Antibody Fv design against a bacterial citrate lyase acyl carrier protein

The binder covered a surface of the citrate lyase acyl carrier protein made of an exposed stretch of β-sheet, its neighbouring loops and the start of a helix. Binding effects were judged by computer, and every structure and outcome here was modelled rather than measured.

Target sequence: MKIQKKAHAGTLESGDVLVTVMPSDTLTIEIQSPVVRQFGDAIERSARDVLDAMNIRQGAIHLDDQGALDCTLRARLHTAISRALMEEDDTADPSGKDGNTVVMTE

Starting Fv: VH: EVQLQQSGPELVKPGASVKMSCKASGYTFTDYSMNWVKQSHGKSLEWIGRILPSAGDTFYNQKFKGKATLTVDKSSRTAHMELRSLTSADSALYFCVRGASSYNKYLLYWGQGTTVTVSS VL: DILLTQSPAILSVSPGERVSFSCRASQSIFDNLHWYQQRTNGSPRLVIKYADELESGIPSRFSGSGSGTDFTLSINSVESEDIADYYCQQSLTKPLTFGGGTKLEIK

Numbering runs sequentially along each chain, not by an antibody scheme. Binder residues are marked heavy or light. At the start, heavy R50, heavy K105 and light K94 formed salt bridges with target E30, while light D31, D52 and E53 surrounded target R37. Heavy CDR-H3 reached the target strand at I31 and the helix beside it. Each step mutated the working design, meaning the best design up to that point.

Step 1. The heavy A100→G and heavy L107→F variant was predicted to engage the target far more strongly than the starting design did. Neither CDR-H3 position held a steady target contact before or after. Elsewhere, heavy S33 gained a hydrogen bond to target E30 and light K94 a salt bridge to target D64, while light F30 left target P34. A flexible glycine and a broad aromatic ring may have reseated the loop, though their effects could not be separated. Both mutations were carried forward.

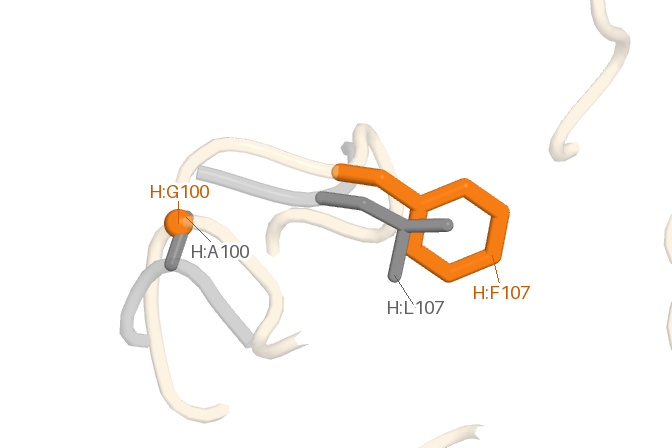
Heavy A100→G and L107→F, with old side chains gray and new ones orange; target residues, blue in the close-ups, are too distant to appear here. Dashes in these pictures mark polar contacts in a single prediction; the discussion ignores those that don't recur across predictions.

Step 2. Given heavy G56→L and light D31→E, the variant was expected to fall short of the working design in binding. In CDR-L1, the longer acid traded a salt bridge with target R37 for contact along that side chain and a hydrogen bond to target Q38. Heavy 56 in CDR-H2 had no steady contact in either form, but the bridge from light K94 to target D64 disappeared. The cost could have come from the lost charge pairs or from replacing a loop glycine. Neither mutation was kept.

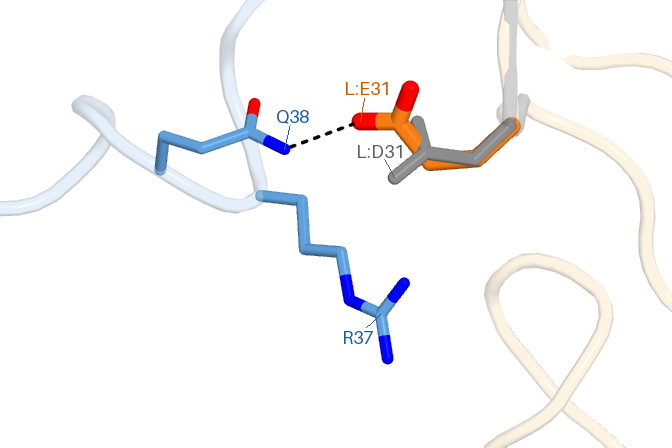
Light D31→E beside target R37 and Q38.

Step 3. For heavy S102→L and light D31→G, the model expected binding to fall sharply. Leucine in CDR-H3 kept the backbone hydrogen bond to target I31 and lay against target I29 and E30, but could not replace the serine's hydrogen bond to target E44. Glycine gave up the salt bridge to target R37, and heavy S33, heavy D57 and light K94 also lost polar contacts. The added nonpolar contact apparently did not cover these losses, and the pair was dropped.

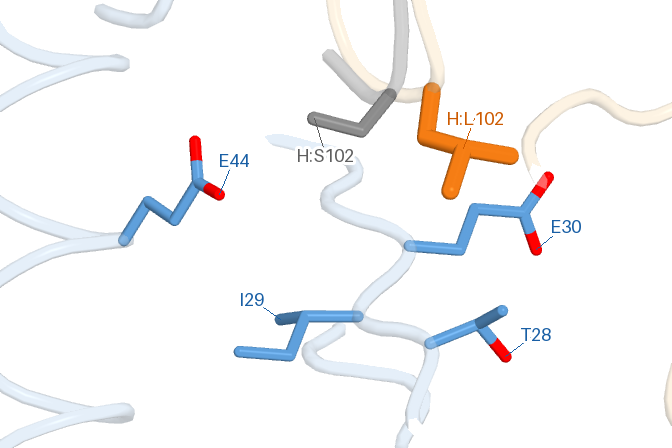
Heavy S102→L among target T28, I29, E30 and E44.

Step 4. The variant with heavy G99→P, light F30→Y and light K94→F bound less strongly than the working design in the prediction. Phenylalanine in CDR-L3 gave up the salt bridge to target D64 and only grazed target Q32, while the new tyrosine just brushed target P34. Proline made no steady contact, but heavy S33 and K105 lost their polar bonds to target E30, possibly because it stiffened the base of CDR-H3. The working design stayed as it was.

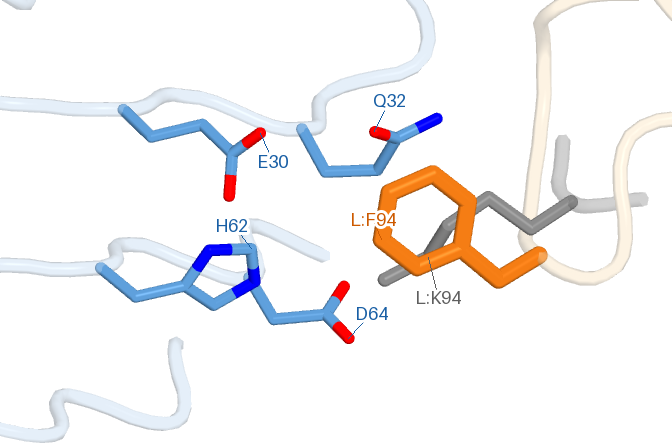
Light K94→F near target E30, Q32, H62 and D64.

Step 5. With heavy D57→E and light I29→V, the variant was expected to fall well short of the working design. Glutamate in CDR-H2 still rested against target M22 but lost the salt bridge to target K6, so keeping the charge did not keep the pairing. Light 29 had no steady contact either way. Heavy S33 lost its bond to target E30, while heavy S54 and F59 gained contacts. These mixed changes did not readily explain so large a drop. Both mutations were discarded.

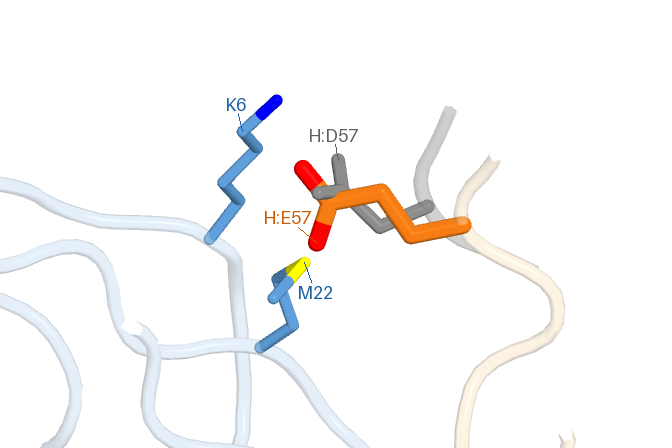
Heavy D57→E beside target K6 and M22.

Step 6. For heavy F107→L and heavy L108→A, the model expected a large fall in binding. Neither position contacted the target steadily, yet heavy S33 lost its hydrogen bond to target E30 and heavy S54 its bond to target S24. The variant undid part of step 1 and trimmed the next residue too, suggesting that bulk here supported the binding loops from behind. It was not kept.

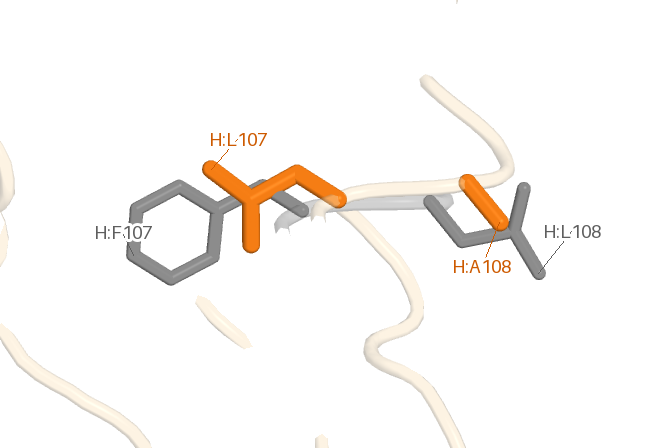
Heavy F107→L and L108→A, with no target residue near enough to draw.

Step 7. The heavy G99→Y and light P95→L variant was predicted to engage the target more strongly than the working design did. Tyrosine only grazed target E30, and light 95 in CDR-L3 stayed out of steady contact. Heavy K105 gained a hydrogen bond to target Q32 but lost its salt bridge to target E30, and heavy D57 lost its bridge to target K6. The contacts did not account for the gain, which may have come from loop shape. Both mutations joined the working design.

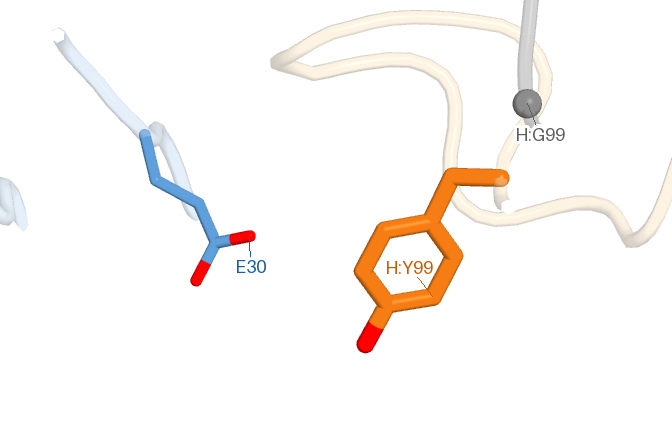
Heavy G99→Y next to target E30.

Step 8. Given heavy S102→F and light T93→Y, the variant was expected to trail the working design in binding. Phenylalanine kept the backbone bond to target I31 and spread over target I29, E30, I31 and E44. Light 93 only skimmed target Q32 in either form. Heavy Y103 no longer pressed against target D41, and light D31 lost a hydrogen bond to target Q38. As with leucine in step 3, extra bulk at heavy 102 may have unsettled other contacts. The pair was set aside.

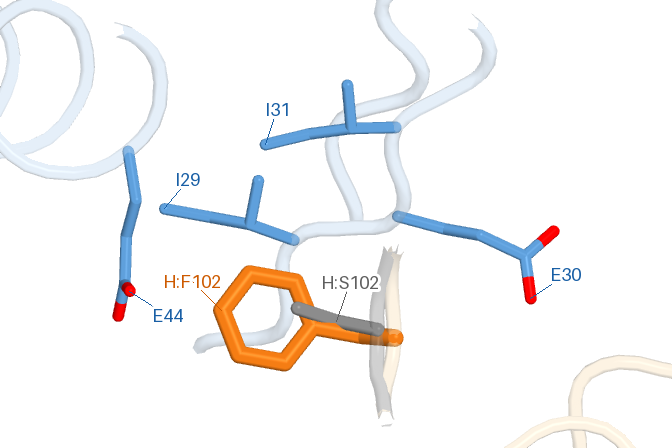
Heavy S102→F among target I29, E30, I31 and E44.

Step 9. For heavy Y103→P, light D31→Y and light N32→D, predicted binding fell steeply. The model could not place this variant reliably, so its new contacts were unknown. The tyrosine at heavy 103 had lain against target I31, V36, G40 and D41 and hydrogen-bonded to D41. Light D31 had held target R37 and Q38, and light N32 the backbone of target P34. Proline offers no aromatic ring, and aspartate cannot donate a hydrogen bond as asparagine does, but no single mutation could be blamed. None was kept.

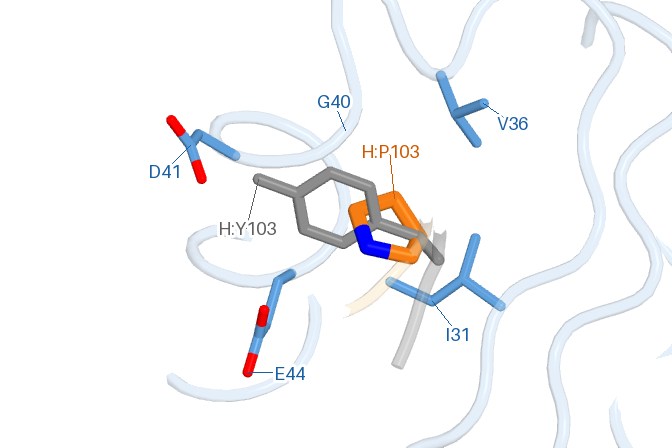
Heavy Y103→P, laid onto the earlier design's pose, with target I31, V36, G40, D41 and E44.

Step 10. The heavy L52→V and heavy Y103→L variant engaged the target far less strongly than the working design in the model. Leucine at 103 still met target I31, G40 and D41, but missed target V36 and had no hydroxyl for D41. Heavy S102 lost its backbone bond to target I31, and heavy K105 its bond to target Q32. Heavy 52 in CDR-H2 made only glancing contact in either form, so losing the tyrosine seemed the likelier cause. Both mutations were dropped.

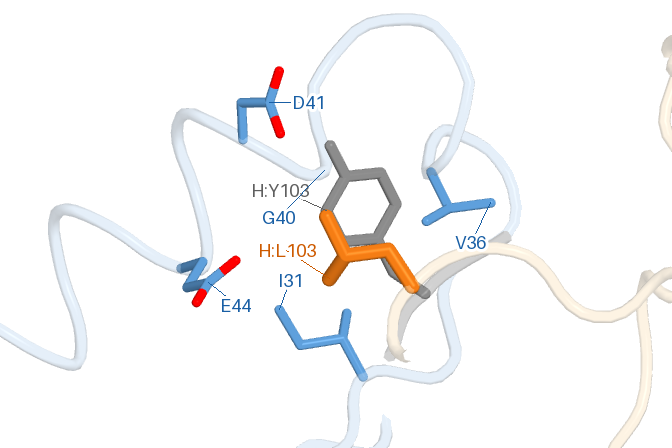
Heavy Y103→L with target I31, V36, G40, D41 and E44.

Step 11. Given heavy S33→N and heavy F59→Y, the variant was expected to roughly equal the working design in binding. Asparagine in CDR-H1 preserved the hydrogen bond to target E30, and heavy 59 remained without steady contact. Heavy S54 exchanged its bond to target T28 for bonds to target S24 and D25, while heavy K105 lost its bond to the backbone of target I31. Gains and losses appeared to cancel, and the working design was unchanged.

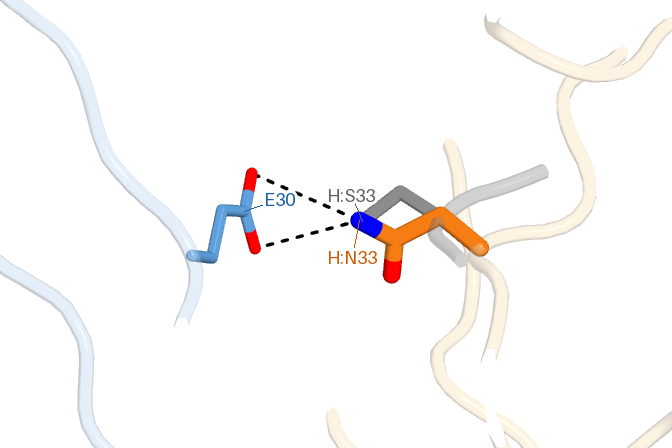
Heavy S33→N beside target E30.

Step 12. For heavy A55→S and heavy D57→L, the model expected binding to drop a long way. Both original CDR-H2 residues had rested against target M22, and the variant had no dependable modelled position. Adding a hydroxyl beside methionine, or swapping a small acid for a bulkier nonpolar group near target K6, might have spoiled the fit. Neither was carried forward.

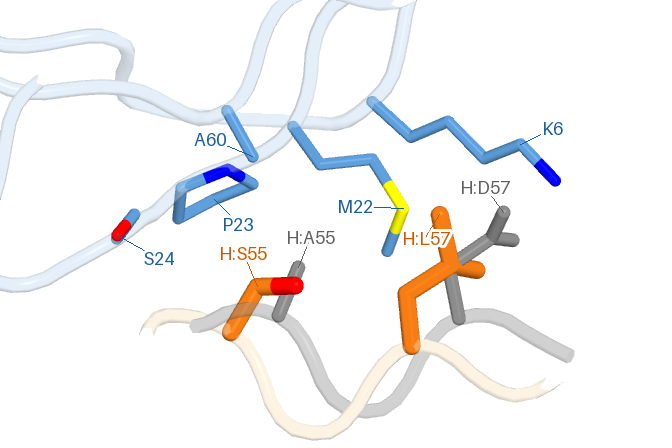
Heavy A55→S and D57→L near target K6, M22, P23, S24 and A60.

Step 13. The variant with heavy S33→H, heavy F59→R and heavy K105→Y was predicted to bind less strongly than the working design did. Histidine kept the hydrogen bond to target E30, and arginine added a salt bridge to E30 and a hydrogen bond to target H62. Tyrosine held the backbone of target I31 and lay against I31 and Q32, but lacked the lysine's bond to Q32. Heavy S102 lost its backbone pairing and heavy Y103 eased off target D41, which may have outweighed the new bonds. All three were discarded.

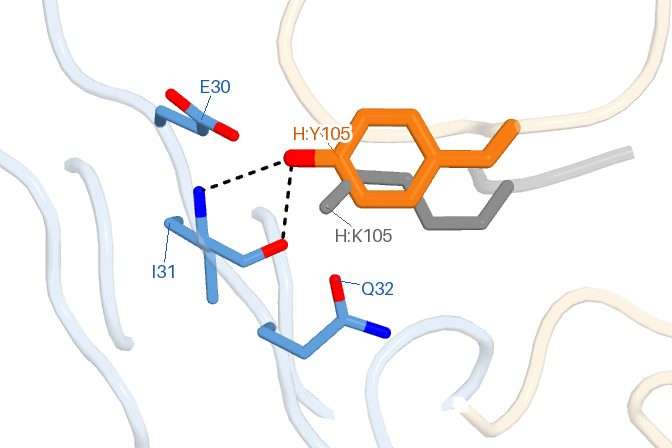
Heavy K105→Y along target E30, I31 and Q32.

Step 14. Given light D31→E, light L92→F and light K94→F, the variant was expected to surpass the working design in binding. F92 kept the leucine's backbone bond to target Q32 and its contact with target P34. F94 gave up the salt bridge to target D64 but lay against target Q32 and H62. E31 lost its bridge to target R37 while still touching it and bonding to target Q38, and light F30 reached target V35. Aromatic coverage may have repaid the lost charge pairs. D31→E and K94→F had appeared in weaker variants in steps 2 and 4, so their value may have depended on context, or L92→F may have carried them. All three were kept.

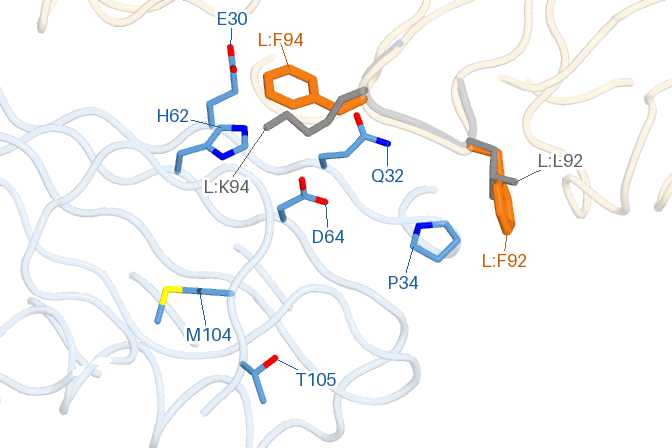
Light K94→F and L92→F near target E30, Q32, P34, H62 and D64.

Step 15. For heavy T30→N and heavy S102→R, the model expected binding to fall heavily, and it could not settle on a placement. The threonine in CDR-H1 had only brushed target T26 and T28, whereas the serine had paired its backbone with target I31. Arginine might seem suited to nearby target E30 and E44, but its size could have disrupted that close approach. The pair was not kept.

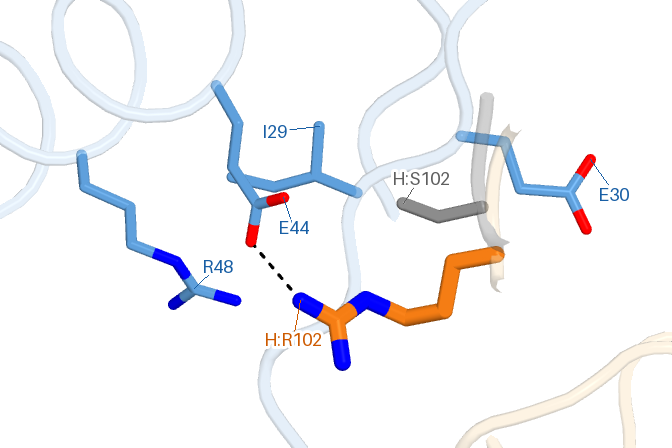
Heavy S102→R near target I29, E30, E44 and R48.

The best design overall came from step 14. It carried heavy G99→Y, A100→G and L107→F with light D31→E, L92→F, K94→F and P95→L. It had a confidently modelled interface and was predicted to bind far better than the start.

Final Fv: VH: EVQLQQSGPELVKPGASVKMSCKASGYTFTDYSMNWVKQSHGKSLEWIGRILPSAGDTFYNQKFKGKATLTVDKSSRTAHMELRSLTSADSALYFCVRYGSSYNKYFLYWGQGTTVTVSS VL: DILLTQSPAILSVSPGERVSFSCRASQSIFENLHWYQQRTNGSPRLVIKYADELESGIPSRFSGSGSGTDFTLSINSVESEDIADYYCQQSFTFLLTFGGGTKLEIK

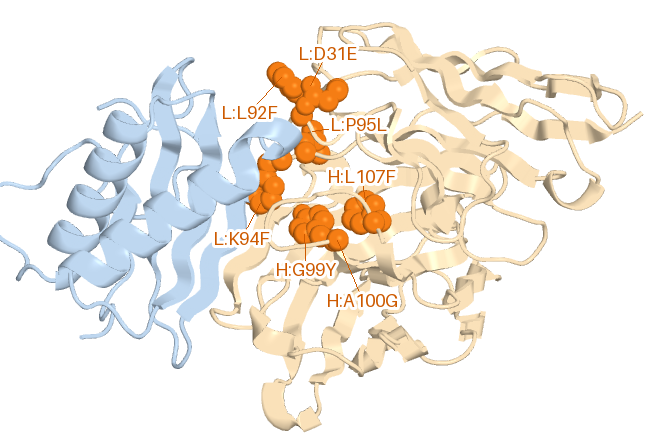
The final complex, with the target pale blue, the binder pale orange and side chains that differ from the start as orange spheres.

The predictions favored a binder that followed the target strand from E30 to Q32 and reached into the space beside the helix. That meant a small residue at heavy 102 for backbone pairing with target I31, tyrosine at heavy 103 against target I31, V36, G40 and D41, and lysine at heavy 105 bonding to target I31 and Q32. Target E30 was met by heavy R50 and a hydrogen-bond donor at heavy 33, and target R37 by light Y50 and the acids light D52 and E53. Light N32 held the backbone of target P34, and aromatic rings at light 30, 92 and 94 covered target Q32, P34, V35 and H62. Behind the interface, the favored designs had glycine at heavy 100 and bulky residues at heavy 99, 107 and 108.

The predictions went against variants that enlarged heavy 102, replaced heavy Y103, trimmed heavy 107 and 108, or altered heavy A55 and D57 beside target M22. Because mutations always came in groups, these preferences were inferences. Salt bridges to target K6 and D64 were dispensable in the favored designs, and extra contacts did not by themselves bring stronger predicted binding.